# Antibody Fv variants against a Halobacteria DUF2795 domain-containing protein

Target, the DUF2795 domain-containing protein from Halobacteria: MGAITLNELTDRLATLSYPVSLETVDRELGDTTLQLADGETTIGETLELVGTDRFDSENELESELFGALPRNAVGEPYQSEGEG

Starting Fv, numbered sequentially along each chain: VH: EVQLLESGGGLVQPGGSLRLSCAASGFTFSDYAMSWVRQAPGKGLEWVSSIGSPDGRTYYADSVKGRFTISRDNSKNTLYLQMNSLRAEDTAVYYCARNIRRRVLSRFGAAVWGQGTTVTVSS VL: QAVLTQPASLSASPGASASLTCTLRSGRSVGISFVYWYQQKPGSPPQYLLRYYSDSHKQQGSGVPSRFSGSKDASANAGILLISGLQSEDEADYYCMINHAGQAVFGGGTKLTVL

Co-folded model of the target and the binder:
Amino acid sequence: MGAITLNELTDRLATLSYPVSLETVDRELGDTTLQLADGETTIGETLELVGTDRFDSENELESELFGALPRNAVGEPYQSEGEG
Amino acid sequence: EVQLLESGGGLVQPGGSLRLSCAASGFTFSDYAMSWVRQAPGKGLEWVSSIGSPDGRTYYADSVKGRFTISRDNSKNTLYLQMNSLRAEDTAVYYCARNIRRRVLSRFGAAVWGQGTTVTVSS
Amino acid sequence: QAVLTQPASLSASPGASASLTCTLRSGRSVGISFVYWYQQKPGSPPQYLLRYYSDSHKQQGSGVPSRFSGSKDASANAGILLISGLQSEDEADYYCMINHAGQAVFGGGTKLTVL
């Protein structure tokens, strides 16, 4: 039950086999804790903000998750981010 | 129409066991996460346990871990709560609840509630 | 860990608006939380009203009138349930809830009196 930062999110999303369904992402990673500037959430709760139910690539899924979060939740720099 | 009907409540002595059931109808039961929520007399709501779909992943409140077991039988459209080592503080109305969203996560987010079944733990 | 604080009671007149608050404690931001709201009348089970994350991500419960709405007060770190056009039937207990660390956490409830 380890928390991950946004910098670590890319590596965790890379463990999935793409294309991947929303249901599969939730099953595999939904309980994973995301450490944000504003506190903690989970990938599963963040997935409820996403409007699509299928992701063709890691980059697509990451973009959907980042785009769903409030700006001040992702505003502070953390560990180095993956280069897209 | 969606219906949830709890049963199995009753009077039991401390240390005893009880099994609650929740019969579901009016929806595809196997598509939804389900939960138990309880309310002690005169008190607020307390989440007890949830079980996901389709994988059946379970979650428990700290106050009941190790004593209560949530389960489901999708072929019978029935949710269960096995309660062991009951204590006076477990006295409550127990509600069955269906999650808001189909297919996504076992996290609590009840949209439909049953009428409840009363459990009284007393000497 | 997470604690949700709600005022124990609130009174408002028929036709007026009531603003029920649910304050998140223990360092968690309301901005990253779905805040769920439930209504419970005496002798009845709770009923789901709505959940609110943002104006773009919210859901009204089935059959719940639009005069019930959710919002947030970021400066107070609080979810808000707004009930406009209060009717006598809105007299009830109201609970907020969030998911935190694999647990569902309810507030203590607010008794709304319409008089």

All structures and binding effects here are predictions from computer-modelled interfaces, not measurements.

## 1. Light H57R

With light H57R in CDR-L2, predicted affinity is lower than for the start, which remains the running best. Histidine rests against target L49 and hydrogen-bonds to its backbone. Arginine keeps that bond and reaches target G67 and A68, but gives up the L49 packing. Light F34 also loses its packing against target E45 and E48, which may add to the cost.

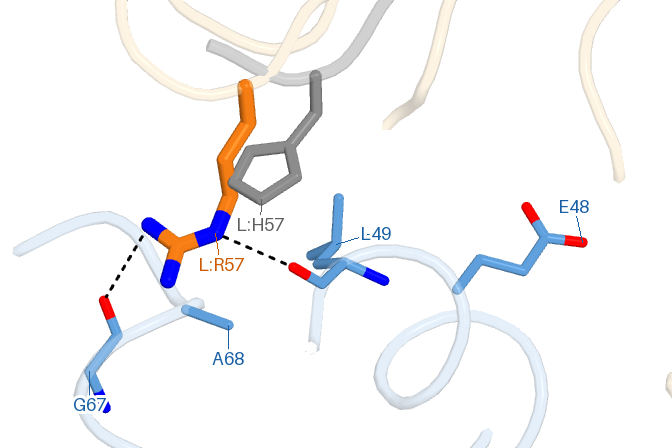
Light H57R near target E48, L49, G67 and A68, with the old side chain gray, the new one orange and target residues blue. These views use one predicted model apiece and draw its polar contacts as dashes; some don't hold up in repeat predictions, and the text doesn't count them.

## 2. Light Y53D

Light Y53D in CDR-L2 is predicted to be severely damaging. The tyrosine lies against target L49 and P70, and the mutant cannot be placed reliably. A short carboxylate probably suits neither this nonpolar patch nor the acidic target around it.

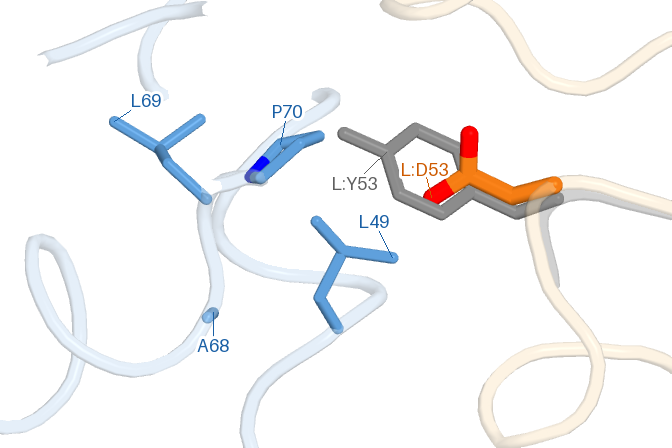
Light Y53D laid onto the earlier design's pose, beside target L49 and P70.

## 3. Light I32H and light H57I

Pairing light I32H with light H57I gives much lower predicted affinity. Light I32, in CDR-L1, nestles among target L36, D38, G39 and P70, where a polar ring may fit poorly. No dependable complex emerges, so either mutation could be responsible.

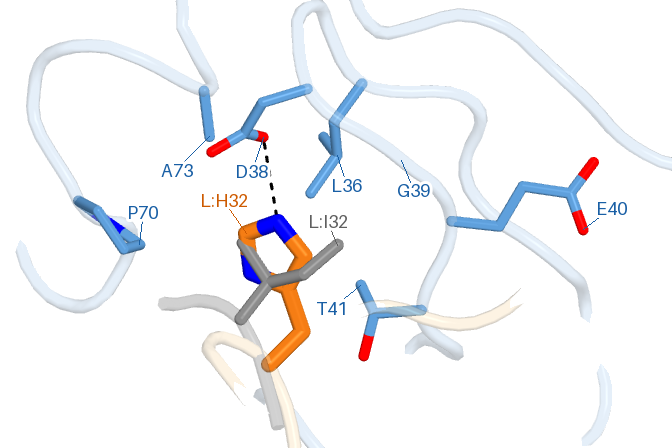
Light I32H among target L36, D38, G39 and P70.

## 4. Heavy V104G and light H57M

Predicted affinity is far lower for heavy V104G with light H57M. Glycine removes the CDR-H3 side chain that meets target L22, while methionine replaces the ring on target L49. The mutant's binding mode is uncertain, and the two effects cannot be separated.

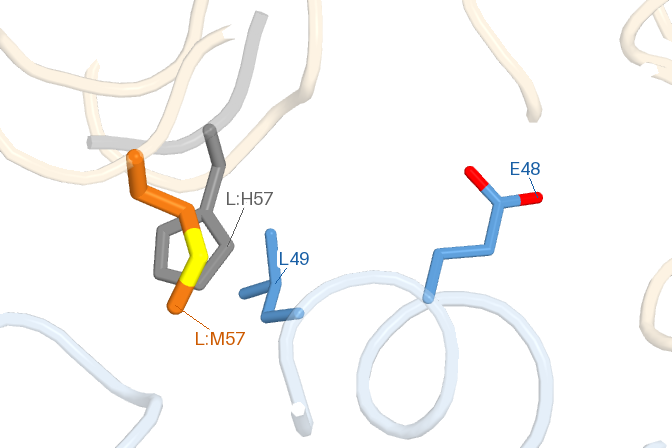
Light H57M beside target E48 and L49.

## 5. Heavy G52K and heavy P54D

Heavy G52K and heavy P54D, both in CDR-H2, are together predicted to be advantageous, and this mutant becomes the running best. Neither original residue engages the target consistently. The lysine forms a salt bridge with target D26, and the aspartate grazes target E23 and R27. The new charge pair plausibly helps, although neither mutation is tested alone.

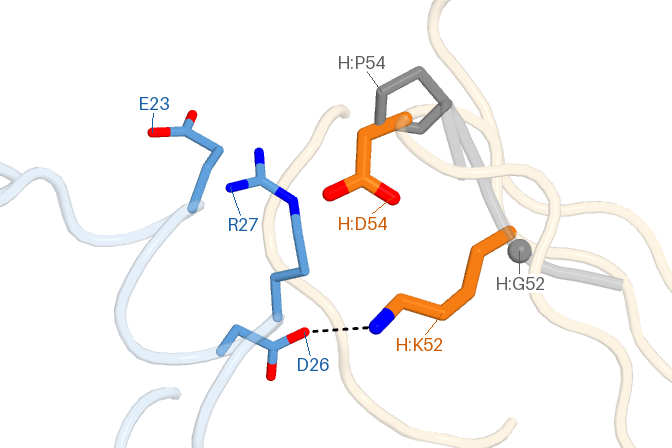
Heavy G52K and P54D facing target E23, D26 and R27.

## 6. Light I32A

Light I32A is predicted to be damaging and is not kept. In the running best, isoleucine fits against target L36, G39, E40 and P70, whereas alanine only skims that surface. The site appears to need nonpolar bulk, and a salt bridge gained between heavy D54 and target R27 does not compensate.

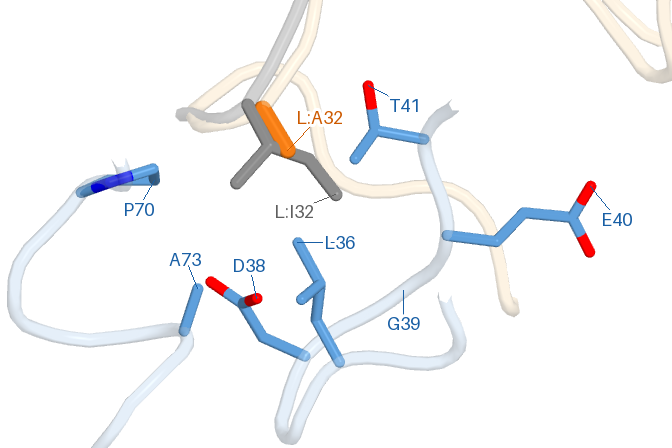
Light I32A with target L36, G39, E40 and P70.

## 7. Heavy D54E

Heavy D54E leaves predicted affinity about the same, so aspartate stays. The longer side chain turns a glancing contact with target E23 and R27 into a close approach to the like charge of E23. Meanwhile, heavy L105 replaces heavy V104 on target L22 and also meets target L47. Any repulsion seems small or offset.

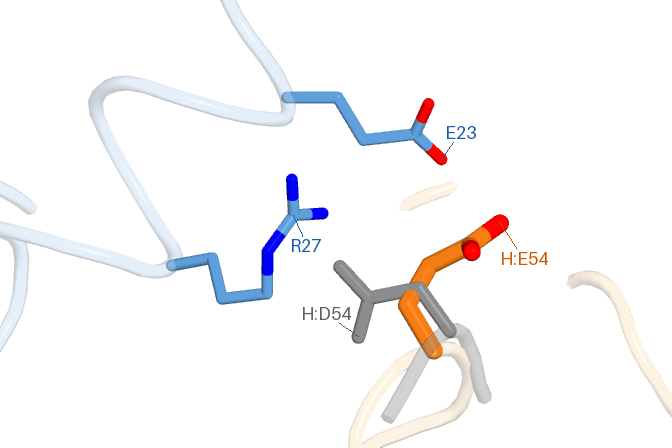
Heavy D54E near target E23 and R27.

## 8. Light G102L

Predicted affinity is higher with light G102L in CDR-L3, which joins the running best. Glycine makes no lasting contact, while leucine leans against target D31, a residue already held by the heavy chain. The likely benefit is extra packing around those polar interactions.

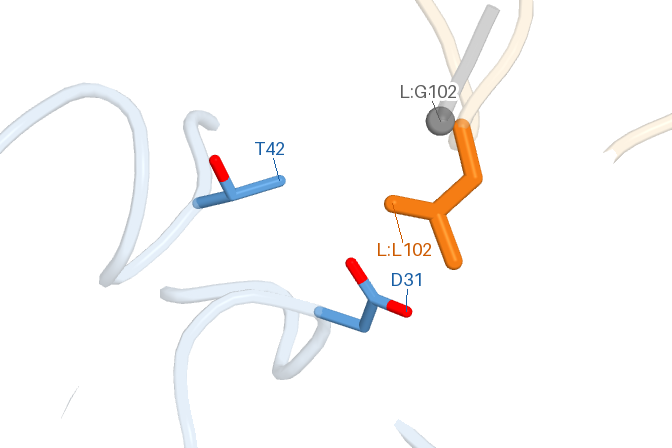
Light G102L beside target D31 and T42.

## 9. Light Y36H and light Y53W

The mutant carrying light Y36H and light Y53W has lower predicted affinity than the running best. In CDR-L1, histidine loses the tyrosine's faint contact with target E48. Tryptophan keeps target L49 but lets go of P70, suggesting that a larger ring fits this patch less well, though either mutation may contribute.

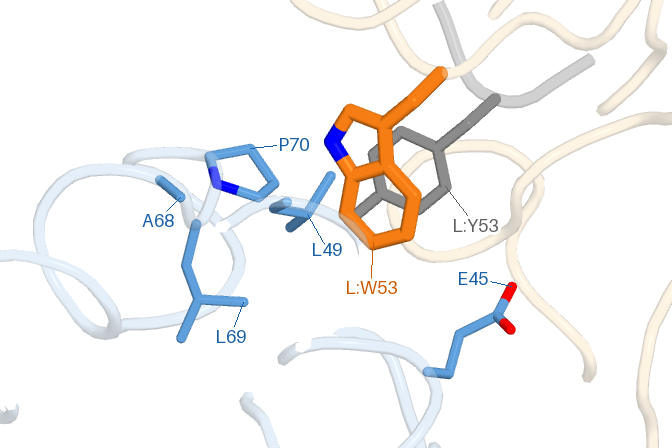
Light Y53W with target E45, L49 and P70.

## 10. Light F34Y and light Y53R

Together, light F34Y and light Y53R are predicted to be very damaging. Light F34, in CDR-L1, normally lies along the target helix at E45, E48 and L49. The mutations add a hydroxyl there and a charge over target L49 and P70. Both could disturb packing, but there is no trustworthy structure to show how.

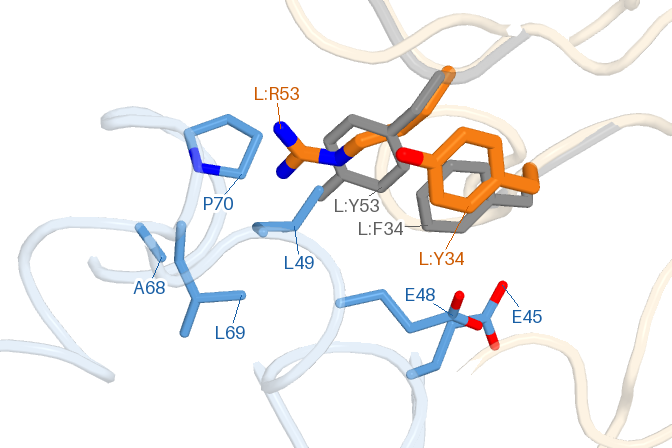
Light F34Y and Y53R laid onto the earlier design's pose, near target E45, E48, L49 and P70.

## 11. Heavy V104L and light Y53K

Combining heavy V104L with light Y53K sharply lowers predicted affinity. Leucine enlarges a side chain touching target L22 and D26, and lysine removes the ring covering target L49 and P70. The complex cannot be modelled with confidence. Loss of the ring is a reasonable suspect given light Y53D, but is not isolated here.

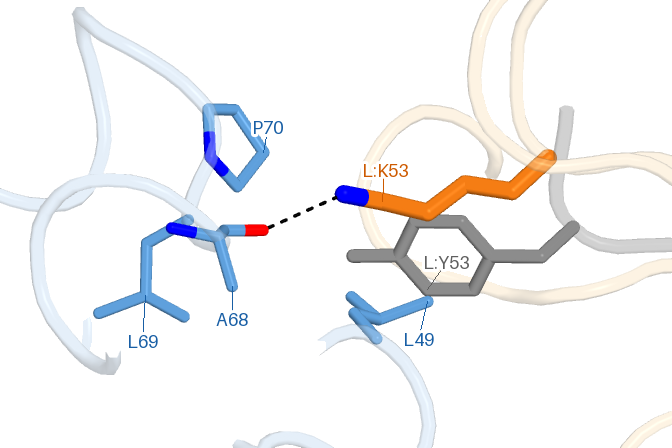
Light Y53K near target L49, A68, L69 and P70.

## 12. Heavy R102K and heavy V104F

The CDR-H3 pair heavy R102K and heavy V104F is predicted to be tolerated, without displacing the running best. Neither arginine nor lysine holds a target contact. Phenylalanine trades the valine's packing on target L22 and D26 for target E48, and heavy R107 loses its salt bridge to target D31, with little net effect.

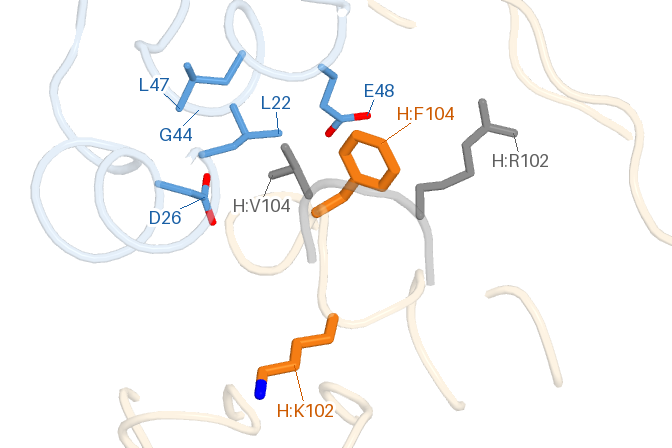
Heavy V104F and R102K with target L22, D26, L47 and E48.

## 13. Heavy V104T

Predicted affinity is essentially unchanged by heavy V104T, and valine is retained. Threonine gives up the contacts with target L22 and D26, while neighbouring heavy L105 settles against target L47. Either the loop compensates or the valine contributes little.

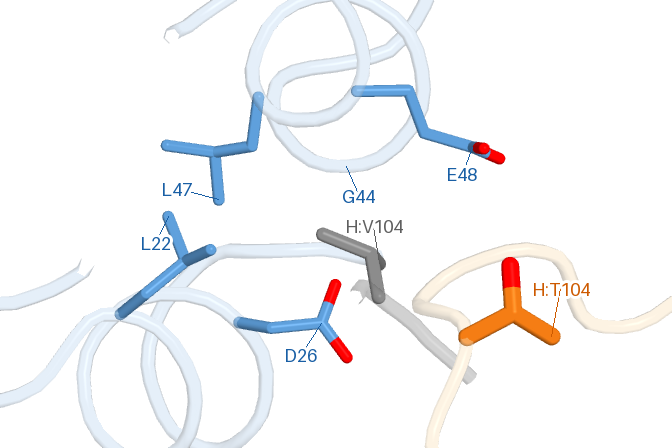
Heavy V104T near target L22, D26 and L47.

## 14. Heavy V104F

On its own, heavy V104F is predicted to be tolerated but brings no gain and is not carried forward. Here phenylalanine finds no stable partner to replace target L22 and D26, which supports the inference that the valine's packing is dispensable.

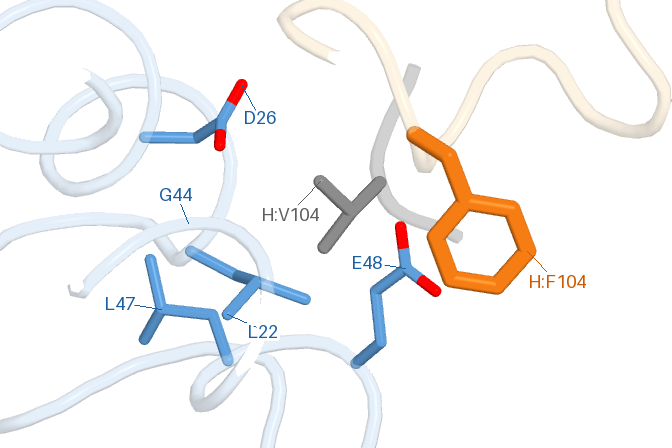
Heavy V104F near target L22, D26 and E48.

## 15. Heavy Y59A

Heavy Y59A in CDR-H2 lowers predicted affinity relative to the running best. Tyrosine both hydrogen-bonds to target D31 and presses against it, and alanine does neither. Heavy K52 gains a salt bridge to the same aspartate, but this apparently cannot replace the ring and its hydroxyl.

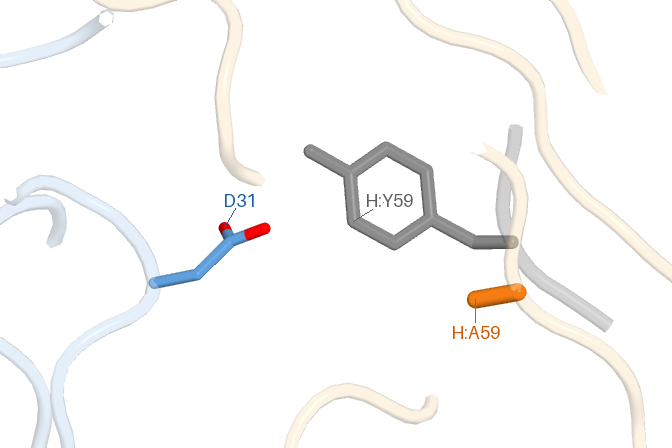
Heavy Y59A beside target D31.

## 16. Light R28K and light G31Q

Light R28K with light G31Q, both in CDR-L1, roughly matches the running best in predicted affinity and is not adopted. Lysine preserves the arginine's hydrogen bond to the backbone of target E40. Glutamine hydrogen-bonds to target N72, where glycine only brushed target P70. That new bond may do little more than replace one to water.

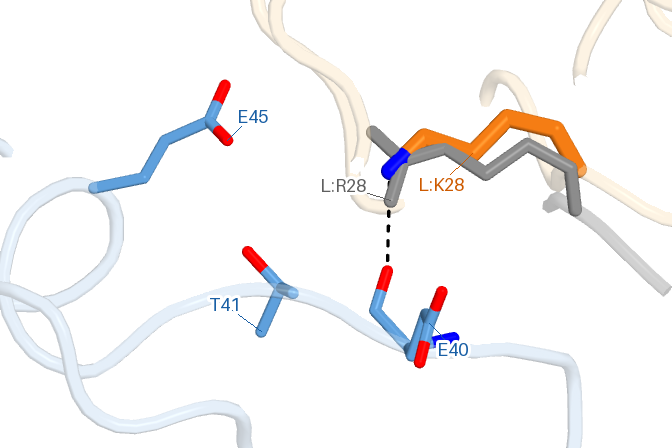
Light R28K with target E40, T41 and E45.

## 17. Heavy D55S and light L102F

Heavy D55S with light L102F is predicted to be strongly damaging, so the running best stands. In CDR-H2, serine loses the aspartate's packing against target R27, while phenylalanine still touches target D31 as leucine did. Losing an acid beside that arginine or crowding the light-chain site could matter, but the contacts do not explain so large a drop.

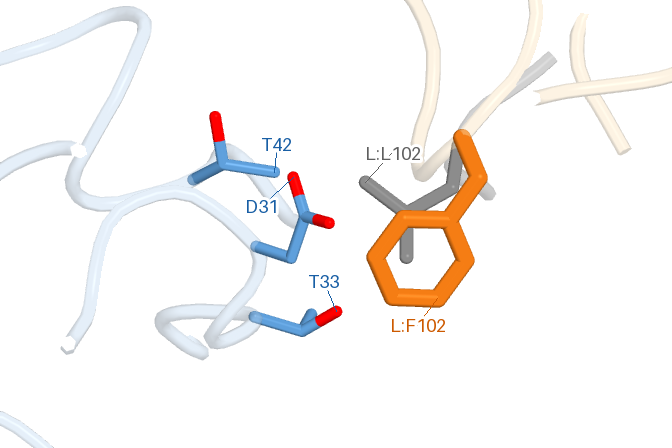
Light L102F beside target D31, T33 and T42.

## The overall best design

The best design carries heavy G52K, heavy P54D and light G102L: VH: EVQLLESGGGLVQPGGSLRLSCAASGFTFSDYAMSWVRQAPGKGLEWVSSIKSDDGRTYYADSVKGRFTISRDNSKNTLYLQMNSLRAEDTAVYYCARNIRRRVLSRFGAAVWGQGTTVTVSS VL: QAVLTQPASLSASPGASASLTCTLRSGRSVGISFVYWYQQKPGSPPQYLLRYYSDSHKQQGSGVPSRFSGSKDASANAGILLISGLQSEDEADYYCMINHALQAVFGGGTKLTVL

Its predicted affinity is much higher than that of the start, and its interface is modelled with confidence. In this model, heavy D54 forms a salt bridge with target R27, whereas the bridge from heavy K52 to target D26 is not among the steady contacts. Which of those two mutations matters more remains open.

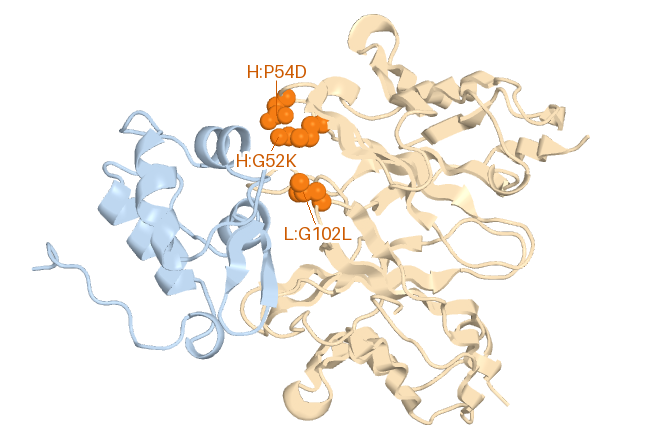
The whole final complex, with the target pale blue, the binder pale orange and side chains that differ from the start as orange spheres.

## What this target wants from a binder

On the light chain, the predictions favor close packing around target L36, L49 and P70. That means a bulky aliphatic residue at light 32, tyrosine at light 53 and histidine at light 57, each supported by a single mutation. Light F34 lines the same surface, though it is only changed in combination, and light R51 pairs with target E48.

Around target D26, R27 and D31, the predictions favor complementary charges backed by packing: heavy K52 and D54 as a pair, tyrosine at heavy 59 and leucine at light 102, with heavy D55 best left in place. Heavy R57 and R107 form salt bridges in this patch and heavy R103 reaches target D53, but these three arginines are untested.

Heavy 104 accepts threonine or phenylalanine, and heavy 102, light 28 and light 31 show some latitude. The predictions argue against trimming light I32 or heavy Y59 to alanine, and against combining heavy D55S with light L102F. Above all, they disfavor charge at light 53: although the target is acidic, every mutant with a charge of either sign there has far lower predicted affinity.